A lysine stands out from a short helix of the target, a bacterial HIT domain-containing protein, with isoleucines beside it and acidic residues in the loops on either side. The binder for this site is a helical minibinder of 68 residues.

Target sequence: MDCIFCKIIANEIPSTKVFDSERLIVIEDISAQAPTHLLVIPKKHYDSILDCDDDLFMTEAIAAARELSKKYKVDEKGFRLVINTNEEGGQTVFHLHMHIIGGRQLTGQMG

Starting binder: GLRREVERILKTLSGSERRLVRRALELVAKAKGEEKAYSVIIDLYKQLDRSTMMKYVEAMVEFFAKQQ

A model of the two together, with the target as the first chain:
Amino acid sequence: MDCIFCKIIANEIPSTKVFDSERLIVIEDISAQAPTHLLVIPKKHYDSILDCDDDLFMTEAIAAARELSKKYKVDEKGFRLVINTNEEGGQTVFHLHMHIIGGRQLTGQMG
Amino acid sequence: GLRREVERILKTLSGSERRLVRRALELVAKAKGEEKAYSVIIDLYKQLDRSTMMKYVEAMVEFFAKQQ
């Protein structure tokens, strides 16, 4: 079984790619939960944040999130960054990814 | 094999879902080969909920149909 995000990176599964660098891509979530819902995905496969030994990925992911928040105009009103980890953290695809969620009022409840 | 696993997956789908997946299989097989097409469908089925899987299947049909 091969990871669907690896297949998206390899262009075997189409996606709307909005940022592409040497280390990562950002795509629109096909099942968006908000008007802005992006996925920041490392090109190297890590099952989760627990397996990610590349400190530069997180640095670049946060930089990309700041840039994209301005492009999508959620920087002033606000957005949320979420990394789900393992089953109880809500992770369903086991390739590390960070959500950028915004464009509507988010609740303060966690979980 | 992969073909047999895809046939099992197709049996779990509604009639409209099955038709869309079969169209995606045809288009992807033409573009990238039959084994790749089976592999993609199996991976989508195993890793995503049904609604998200079908959104990707629809995207694949749209994308690969335009390459004809």
């Amino acid at each position: 079984m091969d990871c669907i995000f690896c297949k998206i990176i390899a262009n075997e599964i189409p996606s709307t790619k909005v940022f592409d660098s040497e280390r990562l891509i950002v795509i629109e979530d096909i099942s968006a939960q908000a008007p802005t819902h992006l996925l920041v995905i490392p090109k190297k496969h890590y099952d989760s944040i627990l397996d990610c030994d590349d400190d530069l990925f997180m640095t670049e992911a946060i930089a990309a999130a700041r840039e994209l928040s301005k492009k999508y105009k959620v920087d002033e009103k606000g957005f949320r960054l979420v990394i789900n980890t393992n089953e109880e953290g809500g992770q369903t695809v086991f390739h590390l990814h960070m959500h950028i969620i915004g464009g509507r009022q988010l609740t303060g409840q966690m979980g | 094999g992969l073909r047999r696993e895809v046939e099992r997956i197709l049996k779990t789908l509604s009639g409209s879902e099955r038709r869309l997946v079969r169209r995606a299989l045809e288009l992807v097989a033409k573009a990238k080969g039959e084994e790749k097409a089976y592999s993609v469908i199996i991976d989508l089925y195993k890793q995503l909920d049904r609604s998200t899987m079908m959104k990707y299947v629809e995207a694949m049909v749209e994308f690969f149909a335009k390459q004809q």

Nothing here is measured in a lab: the structures are predicted, and each outcome reflects how a model judges the interface. Every mutant is made from, and compared with, the baseline, the best design up to that point.

## S39A, D43E and Y56H

With S39A and D43E in helix 3 and Y56H in helix 4, the model finds the design less likely to bind. Alanine cannot keep the hydrogen bond to target K7, and glutamate loses both the salt bridge to that lysine and the hydrogen bond to the backbone of target D2. Histidine retains target I30 but leaves I8 and I13. Any of these losses could be responsible.

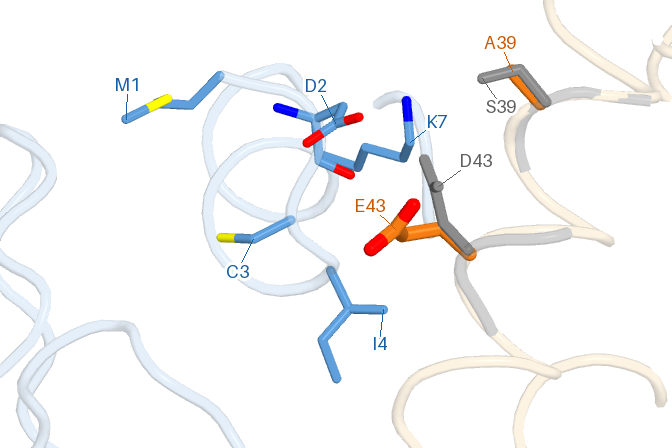
D43E and S39A beside target M1 to I4 and K7, with old side chains gray, new ones orange and target residues blue. Each close-up shows one of several predicted models, with close polar atoms joined by dashes; the text goes by what most predictions agree on, which may be fewer bonds.

## K32L

K32L, in helix 2, makes binding more likely by the model. The lysine only grazes target N11, whereas leucine rests against target E12, perhaps covering the nonpolar part of its side chain. Binder K36 also no longer sits near the like charge of target K7. The substitution joins the baseline.

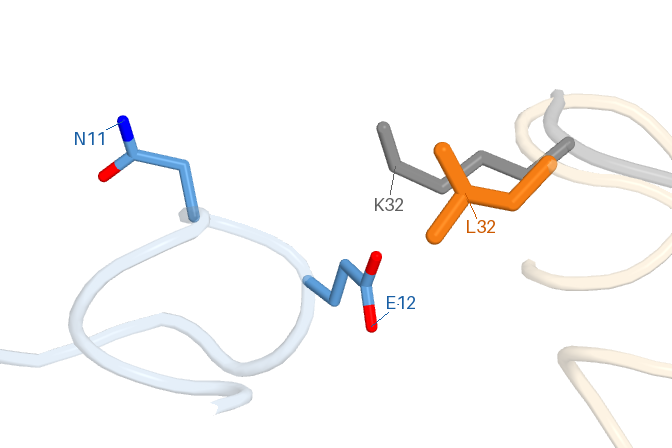
K32L with target N11 and E12.

## F64G

Predicted likelihood of binding is about unchanged by F64G, in helix 4. Phenylalanine merely brushes target E12 and P14, and glycine makes no lasting contact, so there seems little to lose. The baseline keeps F64.

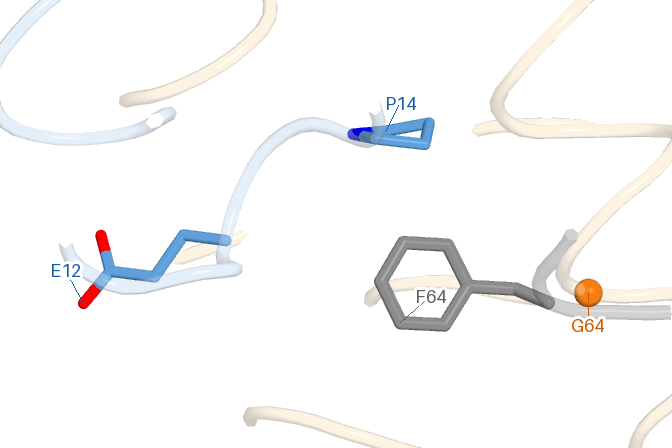
F64G near target E12 and P14.

## K36R and F64L

Pairing K36R in helix 3 with F64L gives a mutant modelled as far less likely to bind. Arginine preserves the salt bridge with target E12 but not lysine's packing against it, and leucine has no stable contact. Since glycine is tolerated at 64, suspicion falls on K36R, though it is not tested alone.

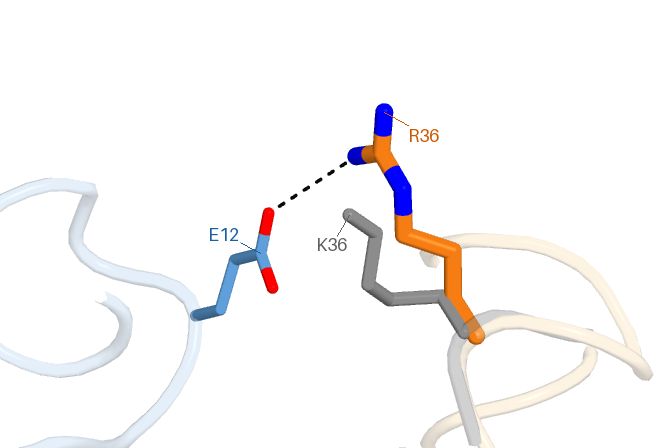
K36R with target E12.

## K55Y and Y56V

K55Y and Y56V, neighbours in helix 4, leave the design far less likely to bind, by the model. In the baseline, both positions lie against target I30, and Y56 also covers target I8 and I13. The mutant cannot be placed reliably on the target, so its contacts are unknown. Valine may be too small for this patch.

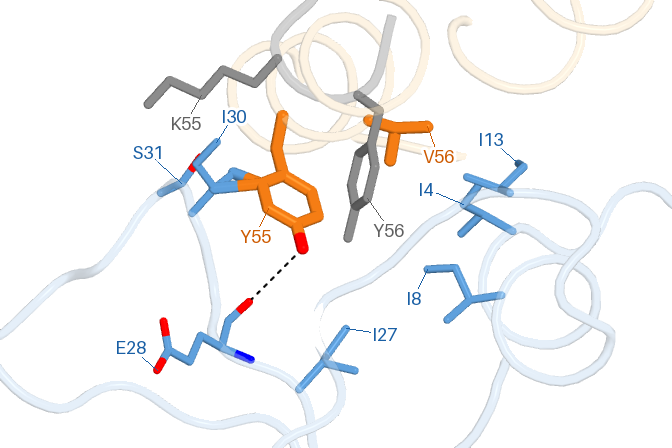
K55Y and Y56V with target residues including I8, I13 and I30.

## L48F

The model rates L48F, in the loop between helices 3 and 4, less likely to bind. Phenylalanine keeps leucine's contact with target I4 and reaches target V93. However, binder L44 shifts from target I13 to I4, and binder Q47 loses its hydrogen bond to the I4 backbone. The larger ring may disturb its neighbours.

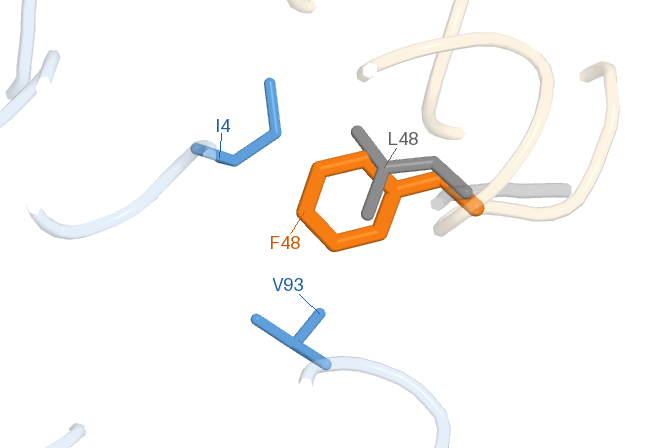
L48F with target I4 and V93.

## V40K, A59Y and M60Y

Combining V40K in helix 3 with A59Y and M60Y in helix 4 makes predicted binding far less likely. Beforehand, V40 sits against target K7 and I13, A59 skims target P14 and I30, and M60 leans on that proline. No trustworthy arrangement emerges for the mutant. Repulsion between lysines and crowding by the tyrosines are both plausible causes.

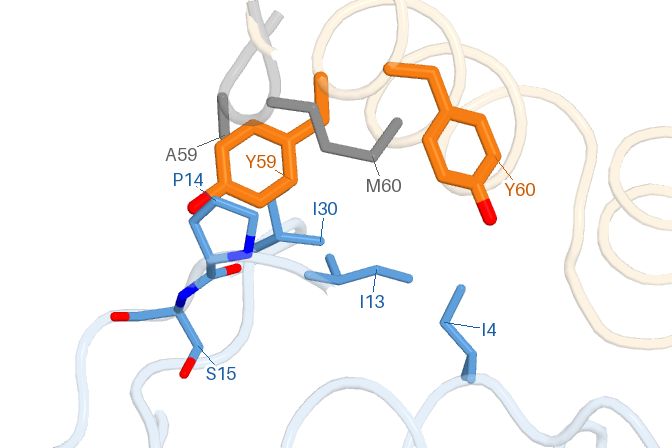
A59Y and M60Y with target residues including I13, P14 and I30.

## Y56I

On its own, Y56I is far less likely to bind, according to the model. Isoleucine touches target I30 but gives up I8 and I13. Histidine shows the same retreat, suggesting that this position needs the reach of a large ring, and that hydrophobicity alone is not enough.

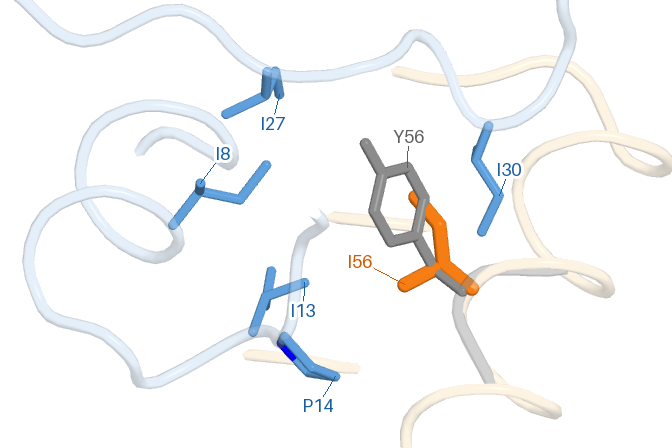
Y56I among target I8, I13, P14, I27 and I30.

## F63W

F63W, in helix 4, leaves the modelled chance of binding much as it is. Either ring lies against target P14, and tryptophan's extra surface finds no new partner. The substitution is not carried forward.

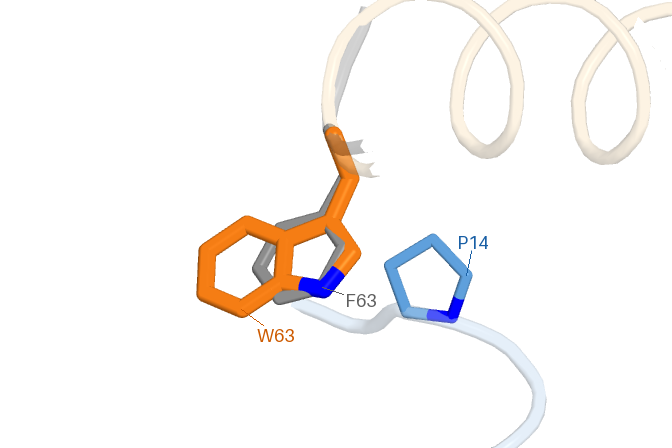
F63W with target P14.

## V40N and F64Y

Together, V40N and F64Y make the design far more likely to bind, by the model. Asparagine keeps valine's contact with target I13 and hydrogen bonds to target K7, where valine could only pack. Tyrosine turns a marginal contact into a hydrogen bond with the backbone of target E12, and the backbone of binder S39 now bonds to target K7 too. Satisfying polar groups around the isoleucines probably explains the gain, and both substitutions enter the baseline.

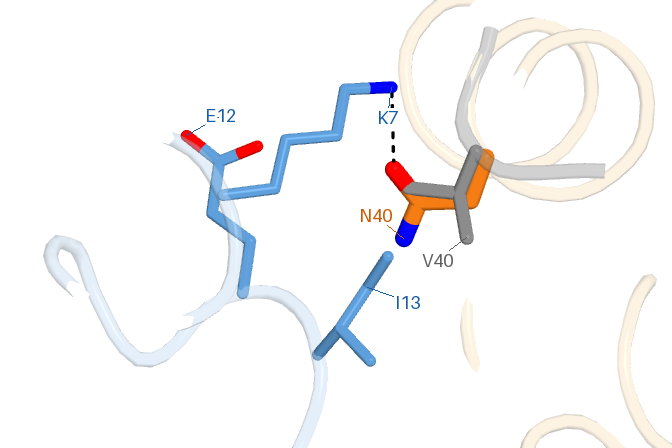
V40N with target K7, E12 and I13.

## A59R

Binding becomes less likely in the prediction with A59R. Where alanine hardly reaches target P14 and I30, arginine packs against both and hydrogen bonds to target T16. These added contacts do not explain the decline.

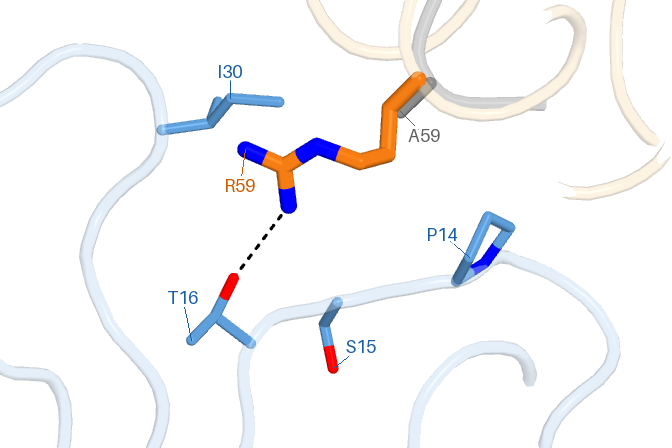
A59R with target P14, S15, T16 and I30.

## S39N and Y64D

The mutant carrying S39N and Y64D is computed to be far less likely to bind. Asparagine loses serine's hydrogen bonds to target K7. Aspartate loses tyrosine's bond to the backbone of target E12, and its charge may be unwelcome near that glutamate. Binder L48 also comes away from target I4. The share due to each substitution is unclear.

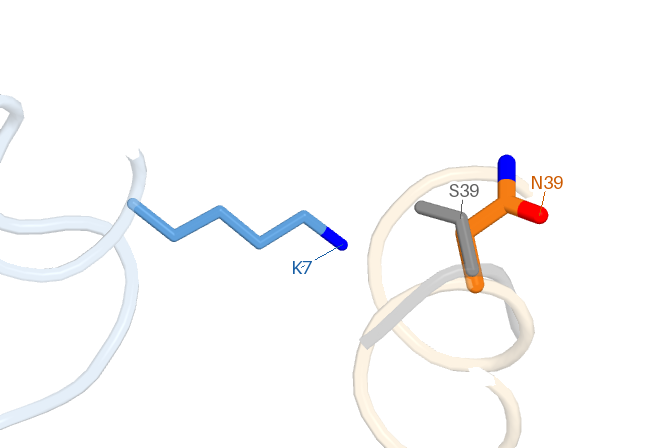
S39N with target K7.

## Y64N

By the model, Y64N alone is less likely to bind. Asparagine is polar but apparently too short to reach the backbone of target E12. Binder N40 picks up a hydrogen bond to that backbone without making good the loss, which supports a contribution from the tyrosine itself.

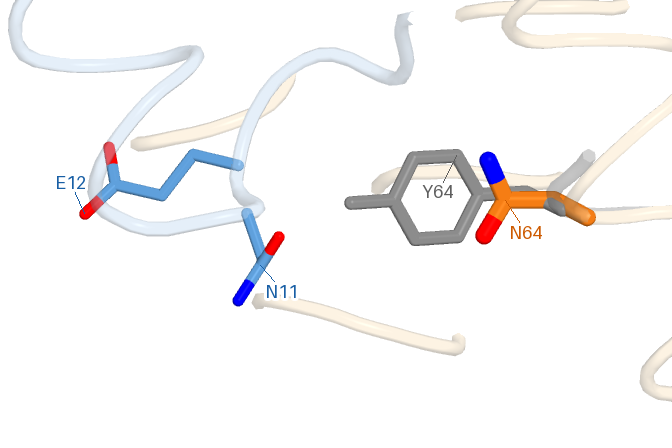
Y64N near target N11 and E12.

## L48F and K55L

L48F with K55L lowers the predicted likelihood of binding. Phenylalanine again adds target V93 to I4, while leucine keeps target I30 and adds S31. Binder L44 and Q47 retain their contacts this time, so the contacts offer no clear explanation, although the outcome matches that of L48F alone.

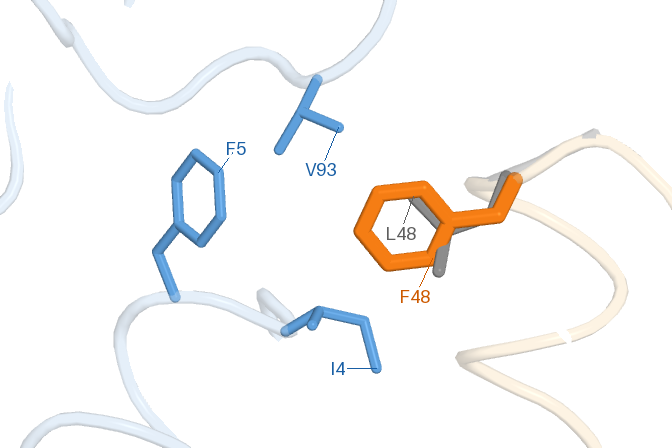
L48F with target I4, F5 and V93.

## S39I

S39I comes out of the model less likely to bind. Isoleucine has no hydroxyl, and both the side-chain and backbone hydrogen bonds to target K7 disappear, while binder N40 slips off target I13. Alanine and asparagine also lose hold of the lysine, so serine's combination of small size and polarity seems to matter.

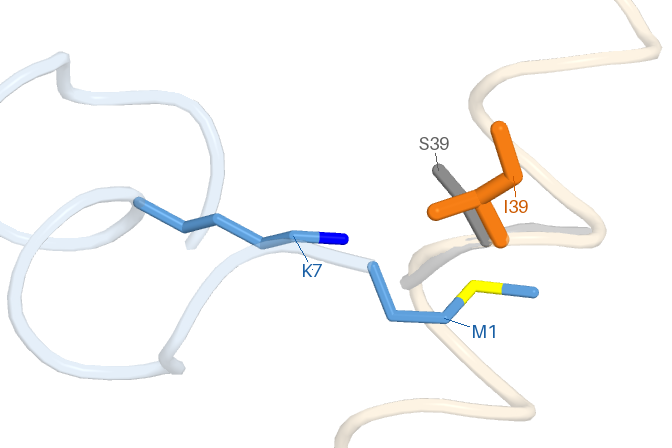
S39I with target M1 and K7.

## E7K

With E7K in its first helix, the binder is predicted to be about as likely to bind as before. Neither glutamate nor lysine makes lasting contact with the target, which probably explains why reversing the charge matters so little. The baseline keeps its glutamate.

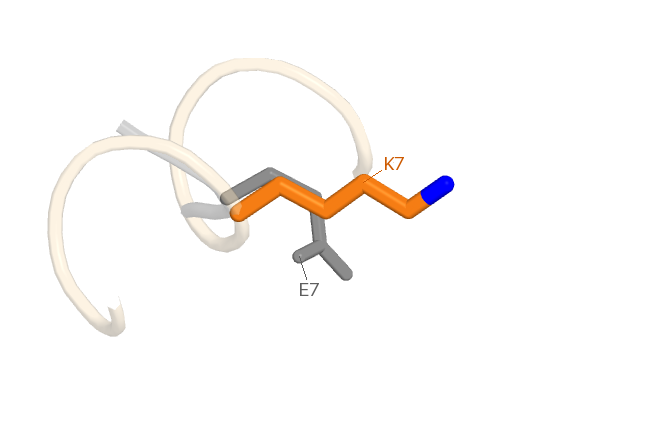
E7K on the binder, with no target residue near enough to draw.

## L32R, D43T and F63D

The combination of L32R, D43T and F63D is more likely to bind, by the model. Arginine still lies along target E12 and adds a hydrogen bond to the backbone of target N11. Threonine gives up the salt bridge with target K7 and the bond to the D2 backbone, but removes a negative charge near target D2 and packs against C3, I4 and K7. Aspartate at 63 stays in touch with target P14, and binder L44 and Y56 gain target I4. Less repulsion and closer packing may both help, but no substitution is isolated. All three are kept.

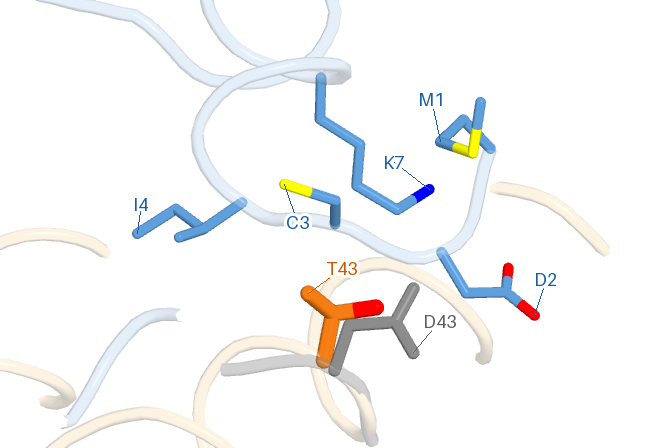
D43T with target M1 to I4 and K7.

## The resulting design

The best design overall carries K32R, V40N, D43T, F63D and F64Y relative to the start, and the model finds it far more likely to bind, with a confidently predicted interface.

Final binder: GLRREVERILKTLSGSERRLVRRALELVAKARGEEKAYSNIITLYKQLDRSTMMKYVEAMVEDYAKQQ

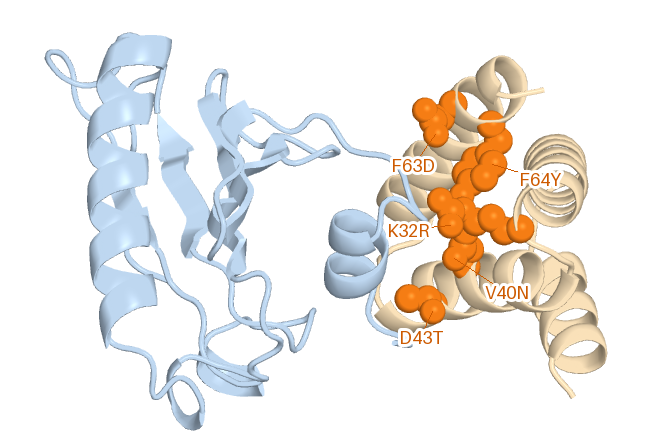
The whole final complex, with the target pale blue, the binder pale orange and side chains that differ from the start as orange spheres.

## What this target wants

The predictions favor a hydrophobic centre ringed by hydrogen bonds. At the centre, binder Y56 spans target I4, I8, I13 and I30, supported by binder T43, L44 and L48 around target I4 and binder M60 on target P14. At the rim, they favor small polar side chains, S39 and N40, facing target K7, and long ones, R32, K36 and Y64, reaching the target's N11 and E12. Binder Q47 and T52 also form hydrogen bonds, but no mutant tests them.

The predictions argue against smaller residues at binder position 56, phenylalanine at 48, arginine at 59, replacing S39 and shortening Y64. Arginine at 36 and lysine at 40 are suspect, though seen only in combinations. Binder positions 7 and 63 appear more forgiving. Extra contacts alone do not make predicted binding more likely.